# Designing a minibinder against a DUF2087 protein

Our target is a DUF2087 domain-containing protein from Bacillales.

Here is its sequence: MNLTAGISAEEKEKILANYFKGDFTNRIEVFPSKVKKKLVLLESIASRFDPDRTYTELQMNEILEKVYHDYVSIRRYLIEYGFFDRSKDGASYWIKE

And here is our starting binder: NNHEGETPEERRIRKRLMRILQKLISTLTEIIDFLEKQGASEAAIEMAKAIKEFLIRLLILVN

Modelled complex:
């Protein structure tokens, strides 16, 4: 499922540049409230994960904390919008196909 | 452009629909989490997840 299919590469690049600024292209200070911008950022963040691996919550957090201070919210958004799935007990996370 | 020829009124309706879908998806995600924690039946959880996936597909179409 391609959540950003209707957004041009040029527009995606502009959105990403507005949020991943300066020397800290791997971090954001603010997470957007508008759906289009959220999806573009979440897609970019999800791309930092190995699609063939499962992660624990701690392993997810270790990657996400390098991106945004409220990494718990990012992790929840990744589940909410279907970029990731998780086991019923919450022990394992993986990129949803 | 998926929105070629869109009137201002049509754009306003589309944006409102996107906000509604976002809220429904968010709420359903919380409901699924609750159902999983309460040990609800797999069938109930799978149905809730299917509805959420349908809503996400609608969000993609509207976006």
């Amino acid at each position: 499922m391609n959540l950003t299919a209707g957004i041009s590469a040029e527009e995606k690049e502009k959105i990403l540049a507005n949020y991943f600024k300066g020397d800290f292209t791997n971090r954001i200070e603010v997470f957007p409230s508008k759906v289009k911008k959220k999806l573009v950022l979440l897609e970019s963040i999800a791309s930092r994960f190995d699609p063939d691996r499962t992660y624990t919550e701690l392993q997810m957090n270790e990657i996400l904390e390098k991106v945004y201070h409220d990494y718990v919210s990012i992790r929840r958004y990744l589940i909410e919008y279907g970029f990731f799935d998780r086991s019923k007990d919450g022990a394992s996370y993986w990129i949803k196909e | 452009n998926n929105h070629e020829g869109e009137t201002p009124e049509e754009r306003r309706i589309r944006k409102r629909l996107m906000r509604i879908l976002q809220k429904l998806i968010s709420t359903l995600t919380e409901i699924i989490d609750f159902l999983e924690k309460q040990g609800a039946s797999e069938a109930a959880i799978e149905m809730a997840k299917a509805i959420k996936e349908f809503l996400i597909r609608l969000l993609i179409l509207v976006n």

Every structure and outcome we discuss is computed rather than measured, so real binding may differ.

## Round 1

We begin with leucine in place of Asp33 and aspartate in place of Asn63. Asp33, on the binder's first helix, forms a salt bridge with target Arg86, while the terminal Asn63 only grazes target Leu3, Ile7 and Lys36.

Against the target, this variant is predicted to perform better than the start, and we keep both replacements. The binder shifts, Leu33 rests on target Arg86, and Asp63 hydrogen-bonds to target Lys34 and the Val35 backbone. Anchoring the tail may help, though we cannot separate the two changes.

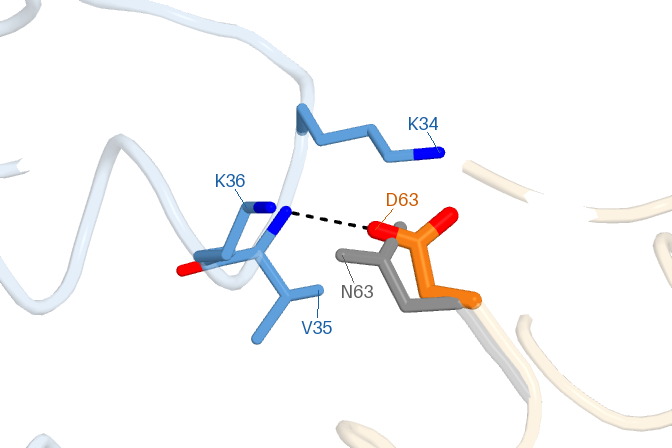
Aspartate (orange) in place of Asn63 (gray) near target Lys34, Val35 and Lys36 (blue), with the old binder overlaid on the new pose. Each close-up shows one of several predicted models, with close polar atoms joined by dashes; some don't hold up in repeat predictions, and the text doesn't count them.

## Round 2

Now consider glycine in place of Asp63, which holds target Lys34 and Val35.

The predicted consequence for complex formation is a loss, so aspartate stays. Gly63 merely brushes target Lys34. Without a side chain, the tail probably has less grip and more freedom to wander.

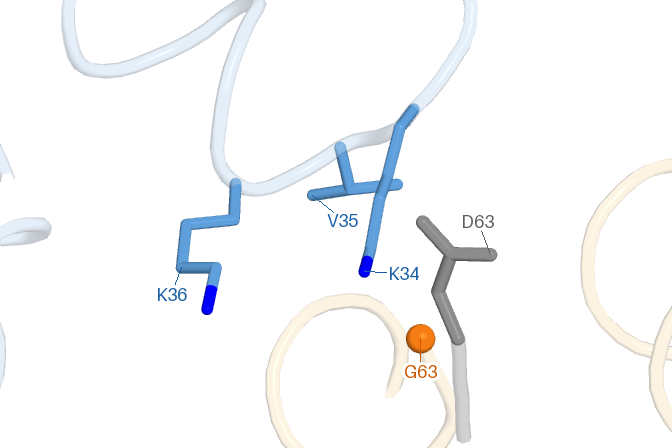
Glycine in place of Asp63, beside target Lys34, Val35 and Lys36.

## Round 3

Here we have glutamine in place of Glu30, tyrosine in place of Lys37 and phenylalanine in place of Leu59. Glu30 pairs with target Arg86, Lys37 skims target Lys88, and Leu59, on the second helix, sits against target Val35.

Predicted binding worsens sharply, and we keep none of them. The binder cannot be placed reliably, so we have no contacts to tell us which replacement is responsible.

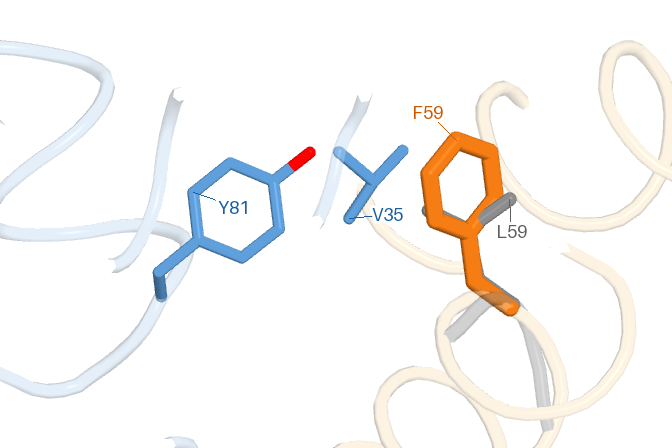
Phenylalanine in place of Leu59, overlaid on the earlier pose near target Val35 and Tyr81.

## Round 4

Back at the tail, we put phenylalanine in place of Asp63, the partner of target Lys34 and Val35.

This variant is expected to perform worse than the best design so far. Phe63 finds no lasting contact, so it seems to give up the tail's hydrogen bonds without burying its ring in return.

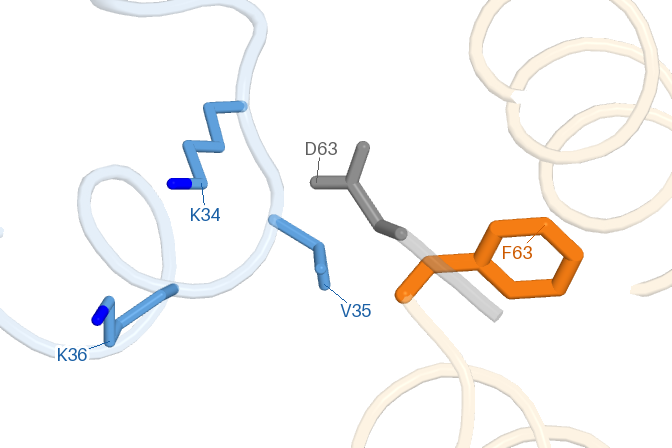
Phenylalanine in place of Asp63, with target Lys34, Val35 and Lys36.

## Round 5

Next come phenylalanine in place of Leu59 and glutamine in place of Asp63. Both old residues touch target Val35, and Asp63 also holds target Lys34.

For complex formation, the model gives us a loss. The binder adopts a different pose, with Phe59 still on target Val35 but Gln63 over at target Gly6 and Ile7. Either the added bulk or the lost tail anchor could be the cause.

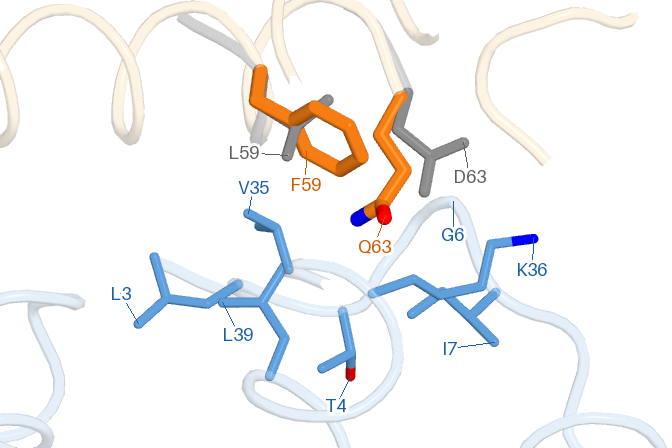
Glutamine in place of Asp63 and phenylalanine in place of Leu59 near target Gly6, Ile7 and Val35, with the old binder overlaid on the new pose.

## Round 6

Take alanine in place of Thr29, aspartate in place of Leu33 and asparagine in place of Asp63. On the target, the old residues meet Glu80, Arg86 and the Lys34–Val35 pair, respectively.

Modelled binding becomes far worse. The binder shifts, Ala29 still meets target Glu80 and Asp33 regains its salt bridge, but Asn63 hardly reaches target Lys36. We have undone round 1, which plausibly explains the decline, although alanine may contribute.

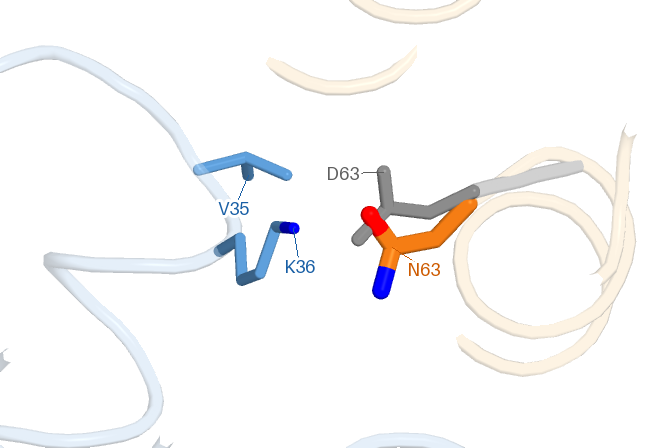
Asparagine in place of Asp63 near target Val35 and Lys36, with the old binder overlaid on the new pose.

## Round 7

This round brings glutamate in place of Leu33, which lies on target Arg86, and tyrosine in place of Ile56, which presses from the second helix against target Leu3 and Tyr81.

The variant is predicted to perform far worse than the best design so far. Tyr56 keeps the same neighbours, but the binder moves, Glu33 has no steady partner, and binder Lys52 loses its hydrogen bond to the backbone of target Ile79. Perhaps the large ring pushes the helices out of position.

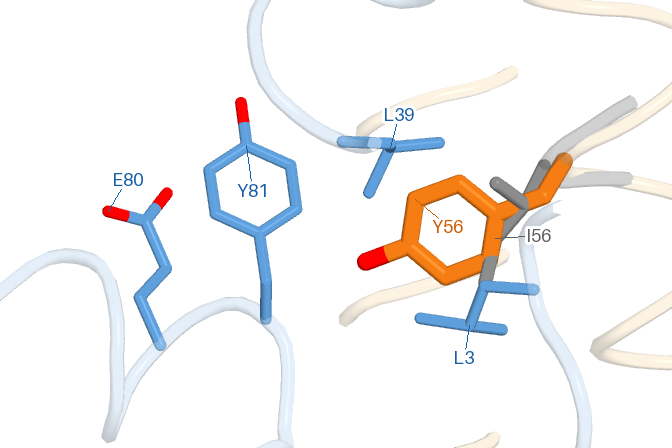
Tyrosine in place of Ile56 near target Leu3 and Tyr81, with the old binder overlaid on the new pose.

## Round 8

Now we try phenylalanine in place of Asn1, glutamine in place of Arg57 and alanine in place of Ile60. Asn1 grazes target Lys34 and Lys36. On the second helix, Arg57 meets target Leu3 and Ile60 meets target Leu39.

The computed effect on complex formation is a loss. Phe1 finds no stable partner, Gln57 only skims target Asn2 and Leu3, and Ala60 touches target Val35 instead of Leu39. Thinner coverage of this hydrophobic patch is a likely reason.

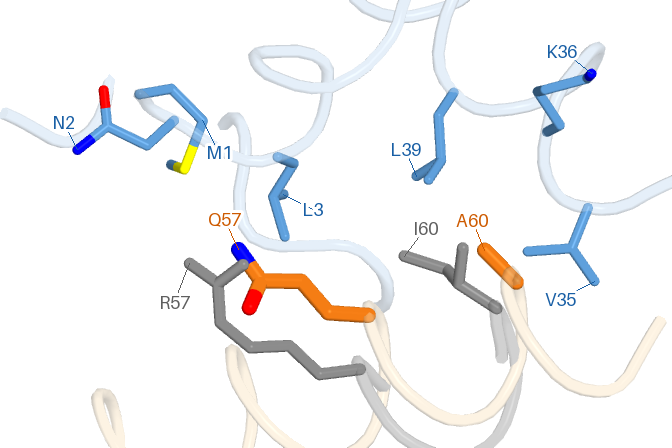
Alanine in place of Ile60 and glutamine in place of Arg57, with target Asn2, Leu3, Val35 and Leu39.

## Round 9

What about glutamine in place of Asn1, in the binder's opening loop, lightly touching target Lys34 and Lys36?

Predicted binding holds, and we stay with asparagine. Gln1 makes the same faint contacts, which suggests that this end of the chain contributes little.

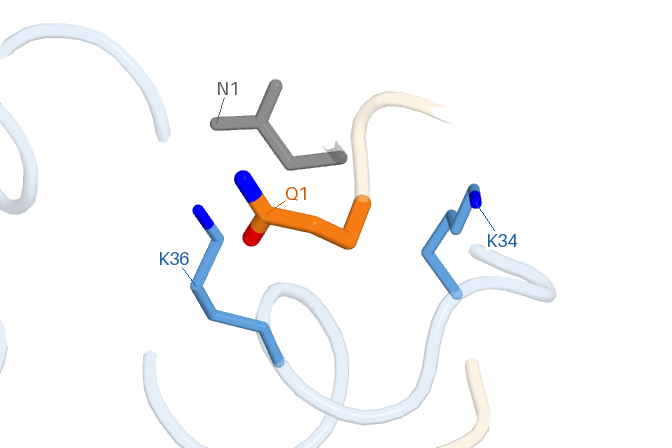
Glutamine in place of Asn1, near target Lys34 and Lys36.

## Round 10

We turn to tyrosine in place of Glu53, methionine in place of Arg57 and tryptophan in place of Asp63. Their current partners on the target are Met1, Leu3 and the Lys34–Val35 pair, respectively.

In the model, this variant performs on par with the best design so far, and it is not carried forward. Tyr53 meets target Lys96, Met57 meets target Met1, and Trp63 spreads over target Ile7, Val35, Lys36 and Leu39. Notice that tryptophan finds a surface that phenylalanine missed. That packing may offset the lost hydrogen bonds, though the other replacements could also compensate.

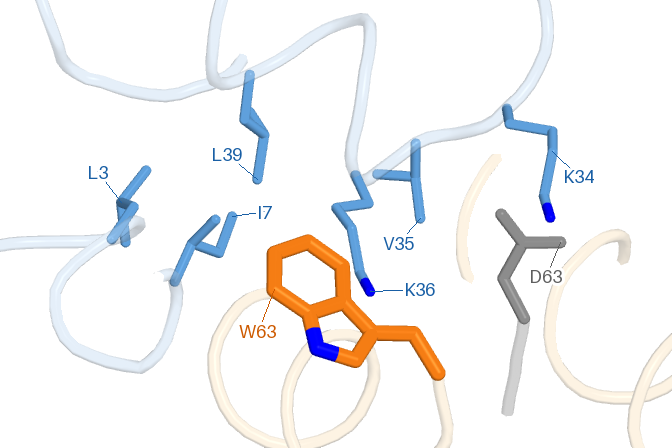
Tryptophan in place of Asp63, among target Ile7, Lys34, Val35, Lys36 and Leu39.

## Round 11

Here is glutamate in place of Leu33, the neighbour of target Arg86, this time alone.

For complex formation, the prediction is essentially no difference, so leucine stays. Glu33 makes a salt bridge with target Arg86, while binder Thr29 loses touch with target Glu80, perhaps an even trade. This points to Tyr56, alone or in combination, as the trouble in round 7.

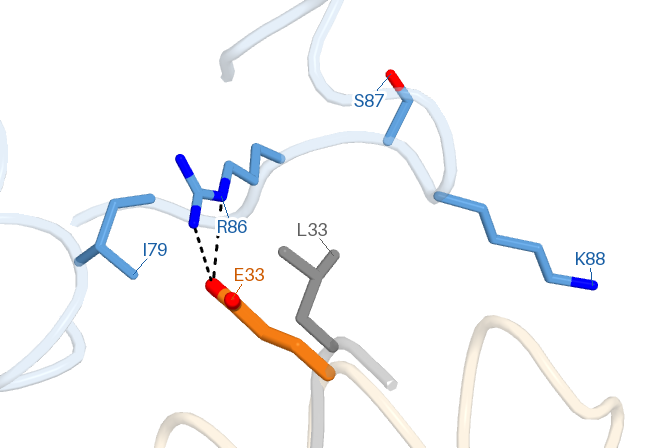
Glutamate in place of Leu33, with target Ile79, Arg86 and Lys88.

## Round 12

Consider tyrosine in place of Lys49, lysine in place of Arg57 and asparagine in place of Asp63. Lys49, on the second helix, just reaches target Asp85. Arg57 leans on target Leu3, and Asp63 holds target Lys34 and Val35.

Computed binding worsens greatly, and no trustworthy arrangement of the complex emerges. Asn63 also appeared in round 6, which makes it a suspect, but we cannot assign the blame.

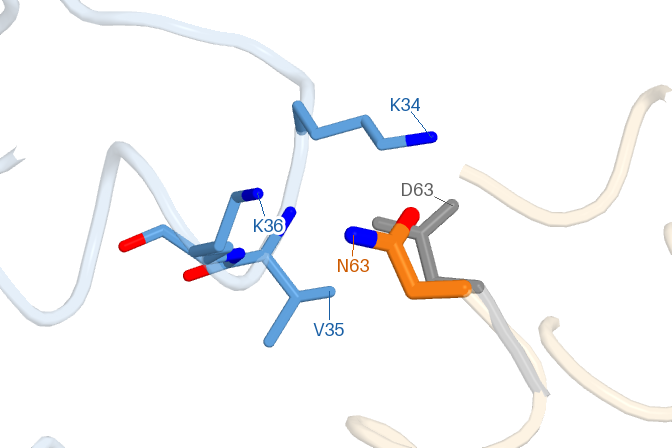
Asparagine in place of Asp63, overlaid on the earlier pose near target Lys34, Val35 and Lys36.

## Round 13

Now we put leucine in place of Ile60, which rests against target Leu39.

The leucine variant is predicted to perform better than the best design so far, and we carry it forward. Leu60 contacts target Val35 and Lys36 as well as Leu39. The two side chains are the same size, but leucine branches farther from the backbone, which probably fits this patch more closely.

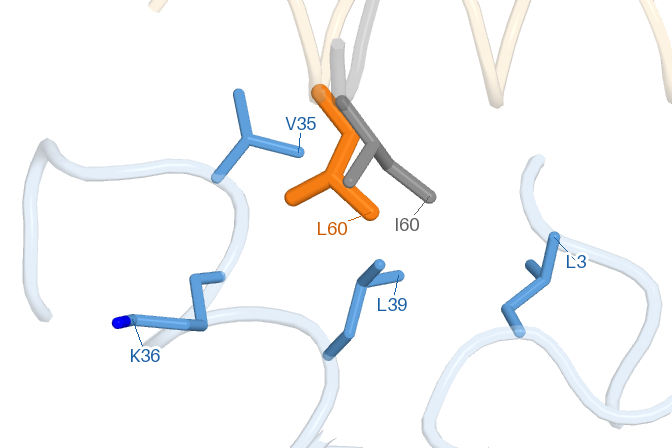
Leucine in place of Ile60, with target Leu3, Val35, Lys36 and Leu39.

## Round 14

On the first helix, we try aspartate in place of Glu30, which at this stage has no steady partner on the target.

The expected consequence for the complex is no real difference, so we retain glutamate. Asp30 does form a salt bridge with target Arg76. Charged groups must shed water to pair, and that cost may cancel the benefit.

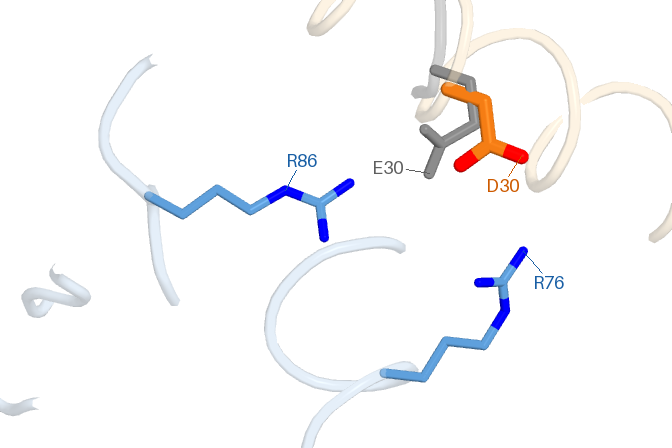
Aspartate in place of Glu30, near target Arg76 and Arg86.

## Round 15

Along the same helix comes glycine in place of Ile25, which lightly touches target Glu80.

Predicted binding worsens, and isoleucine stays. Gly25 makes a similarly faint contact, so the contacts offer little explanation. Glycine tends to destabilize helices, and it may do so here.

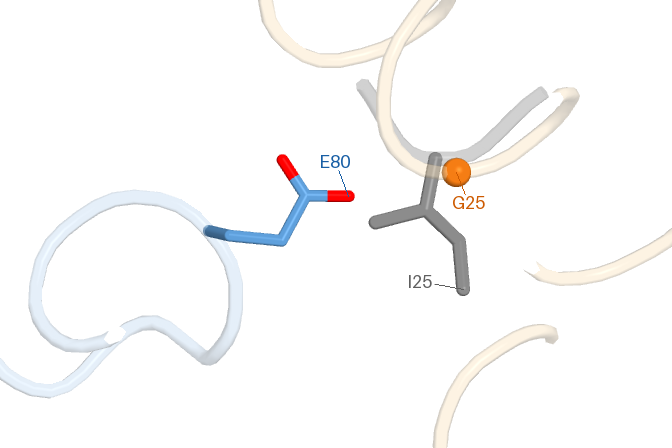
Glycine in place of Ile25, beside target Glu80.

## Round 16

Still on the first helix, we have histidine in place of Gln22, aspartate in place of Glu30 and glycine in place of Lys37. Of the old residues, only Lys37 has a steady contact, with target Lys88.

This variant is expected to outperform the best design so far, and we keep all three. His22 brushes target Val35, Lys38, Glu80 and Tyr81, while Gly37 scarcely meets target Lys88. Asp30 pairs with target Arg76, and binder Ser26 gains hydrogen bonds to that same arginine. Since Asp30 alone changed little, the gain presumably needs at least one of its companions.

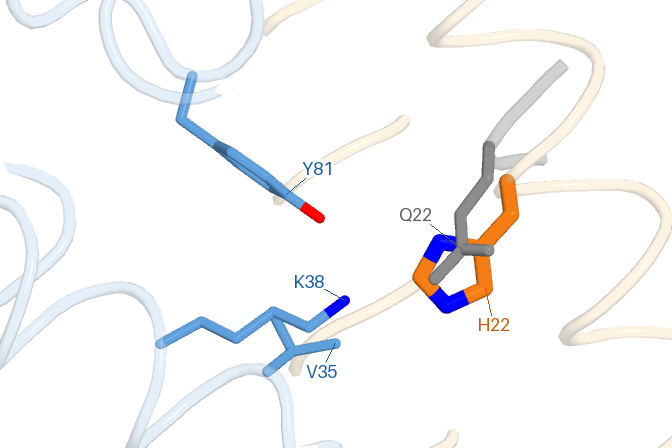
Histidine in place of Gln22, with target Val35, Lys38 and Tyr81.

## Round 17

Next are aspartate in place of Leu33, glutamate in place of Lys52 and isoleucine in place of Leu60. Leu33 lies on target Arg86, and Leu60 covers target Val35, Lys36 and Leu39. Lys52, on the second helix, hydrogen-bonds to the target backbone at Ile79 and Glu80.

The predicted result for complex formation is a large loss, with no dependable pose to inspect. Glutamate cannot donate hydrogen bonds to backbone carbonyls as lysine does, and it may repel target Glu80. But the other two replacements reverse changes we kept, so they may share the blame.

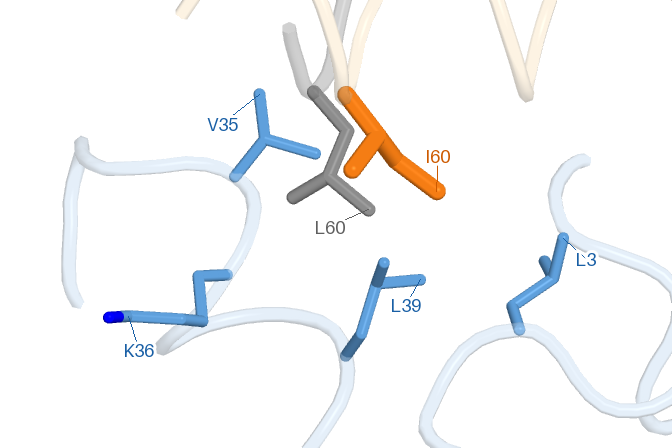
Isoleucine in place of Leu60, with target Leu3, Val35, Lys36 and Leu39.

## Round 18

Now take alanine in place of Met18 and glutamate in place of Leu24 on the first helix, with isoleucine in place of Val62 on the second. None of the old residues steadily touches the target.

Modelled binding improves, and all three go forward. The new residues have no steady contacts either. Elsewhere, binder His22 gains a hydrogen bond to the backbone of target Ser33, while salt bridges to target Asp85 and Lys34 disappear. The contacts do not clearly explain this gain, which may come from how the helices settle.

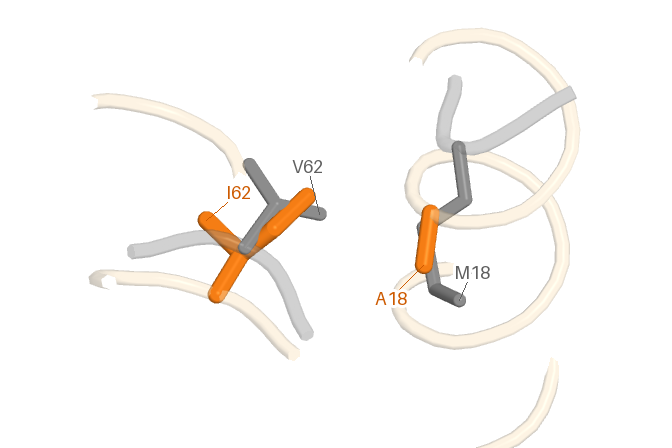
Alanine in place of Met18 and isoleucine in place of Val62, with no target residue near enough to show.

## Round 19

Here we put threonine in place of Ile25, now resting on target Glu80, and proline in place of Leu60, which covers target Val35, Lys36 and Leu39.

The variant is predicted to perform far worse than the best design so far, and we discard it. Thr25 still meets target Glu80, but Pro60 retains only target Val35. Proline probably disturbs the helix as well as giving up packing, although its effect is not isolated.

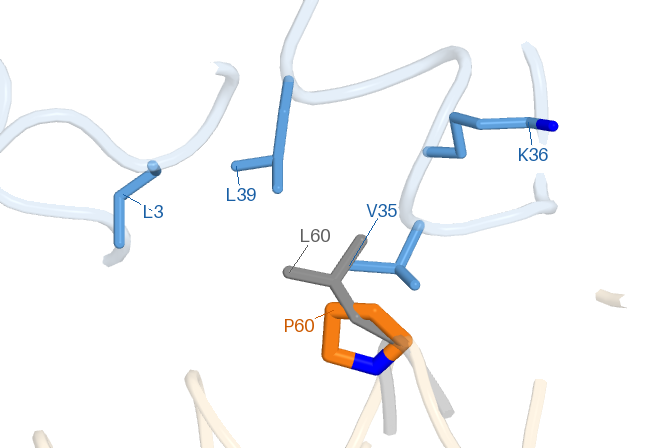
Proline in place of Leu60, with target Leu3, Val35, Lys36 and Leu39.

## What this target wants from a binder

Our best design overall carries the replacements from rounds 1, 13, 16 and 18. It is predicted to bind far better than the start, and its interface is modelled with confidence.

Here is its sequence: NNHEGETPEERRIRKRLARILHKEISTLTDIILFLEGQGASEAAIEMAKAIKEFLIRLLLLID

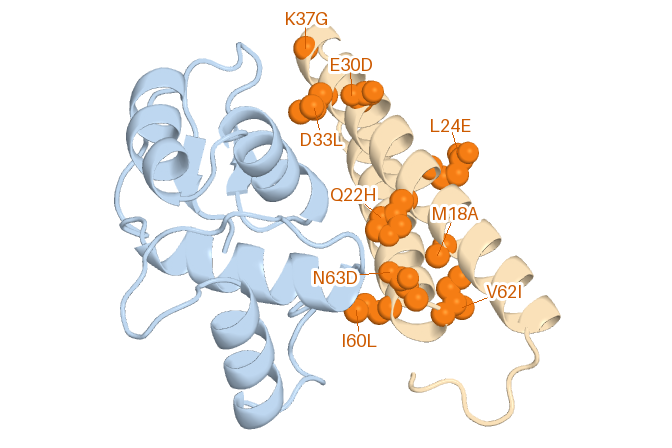
The whole final complex, with the target pale blue, the binder pale orange and the side chains that differ from the start as orange spheres.

So what do the predictions favor? On the second helix, they favor a face of aliphatic side chains: Ile56 against target Leu3 and Tyr81, Leu59 against target Val35, and Leu60 across target Val35, Lys36 and Leu39. Leucine at 60 is the only gain we can trace to a single replacement. Polar anchors flank this face, with binder Lys52 bonding to the backbone of target Glu80 and binder Asp63 to that of target Val35. Tryptophan may be an alternative at 63, though we saw it only in combination.

On the first helix, they favor a design with His22 hydrogen-bonding to target Ser33 and Lys38, Ile25 and Thr29 against target Glu80, and the short, polar Ser26 and Asp30 engaging target Arg76. Binder position 33 accepts leucine or glutamate beside target Arg86, so an added salt bridge need not bring a gain.

The predictions argue against glycine at binder position 25, and against glycine or phenylalanine at 63. Less certainly, because these came with other changes, they discourage aromatic rings at 56 and 59, glutamate at 52, aspartate at 33, alanine or proline at 60, and asparagine or glutamine at 63.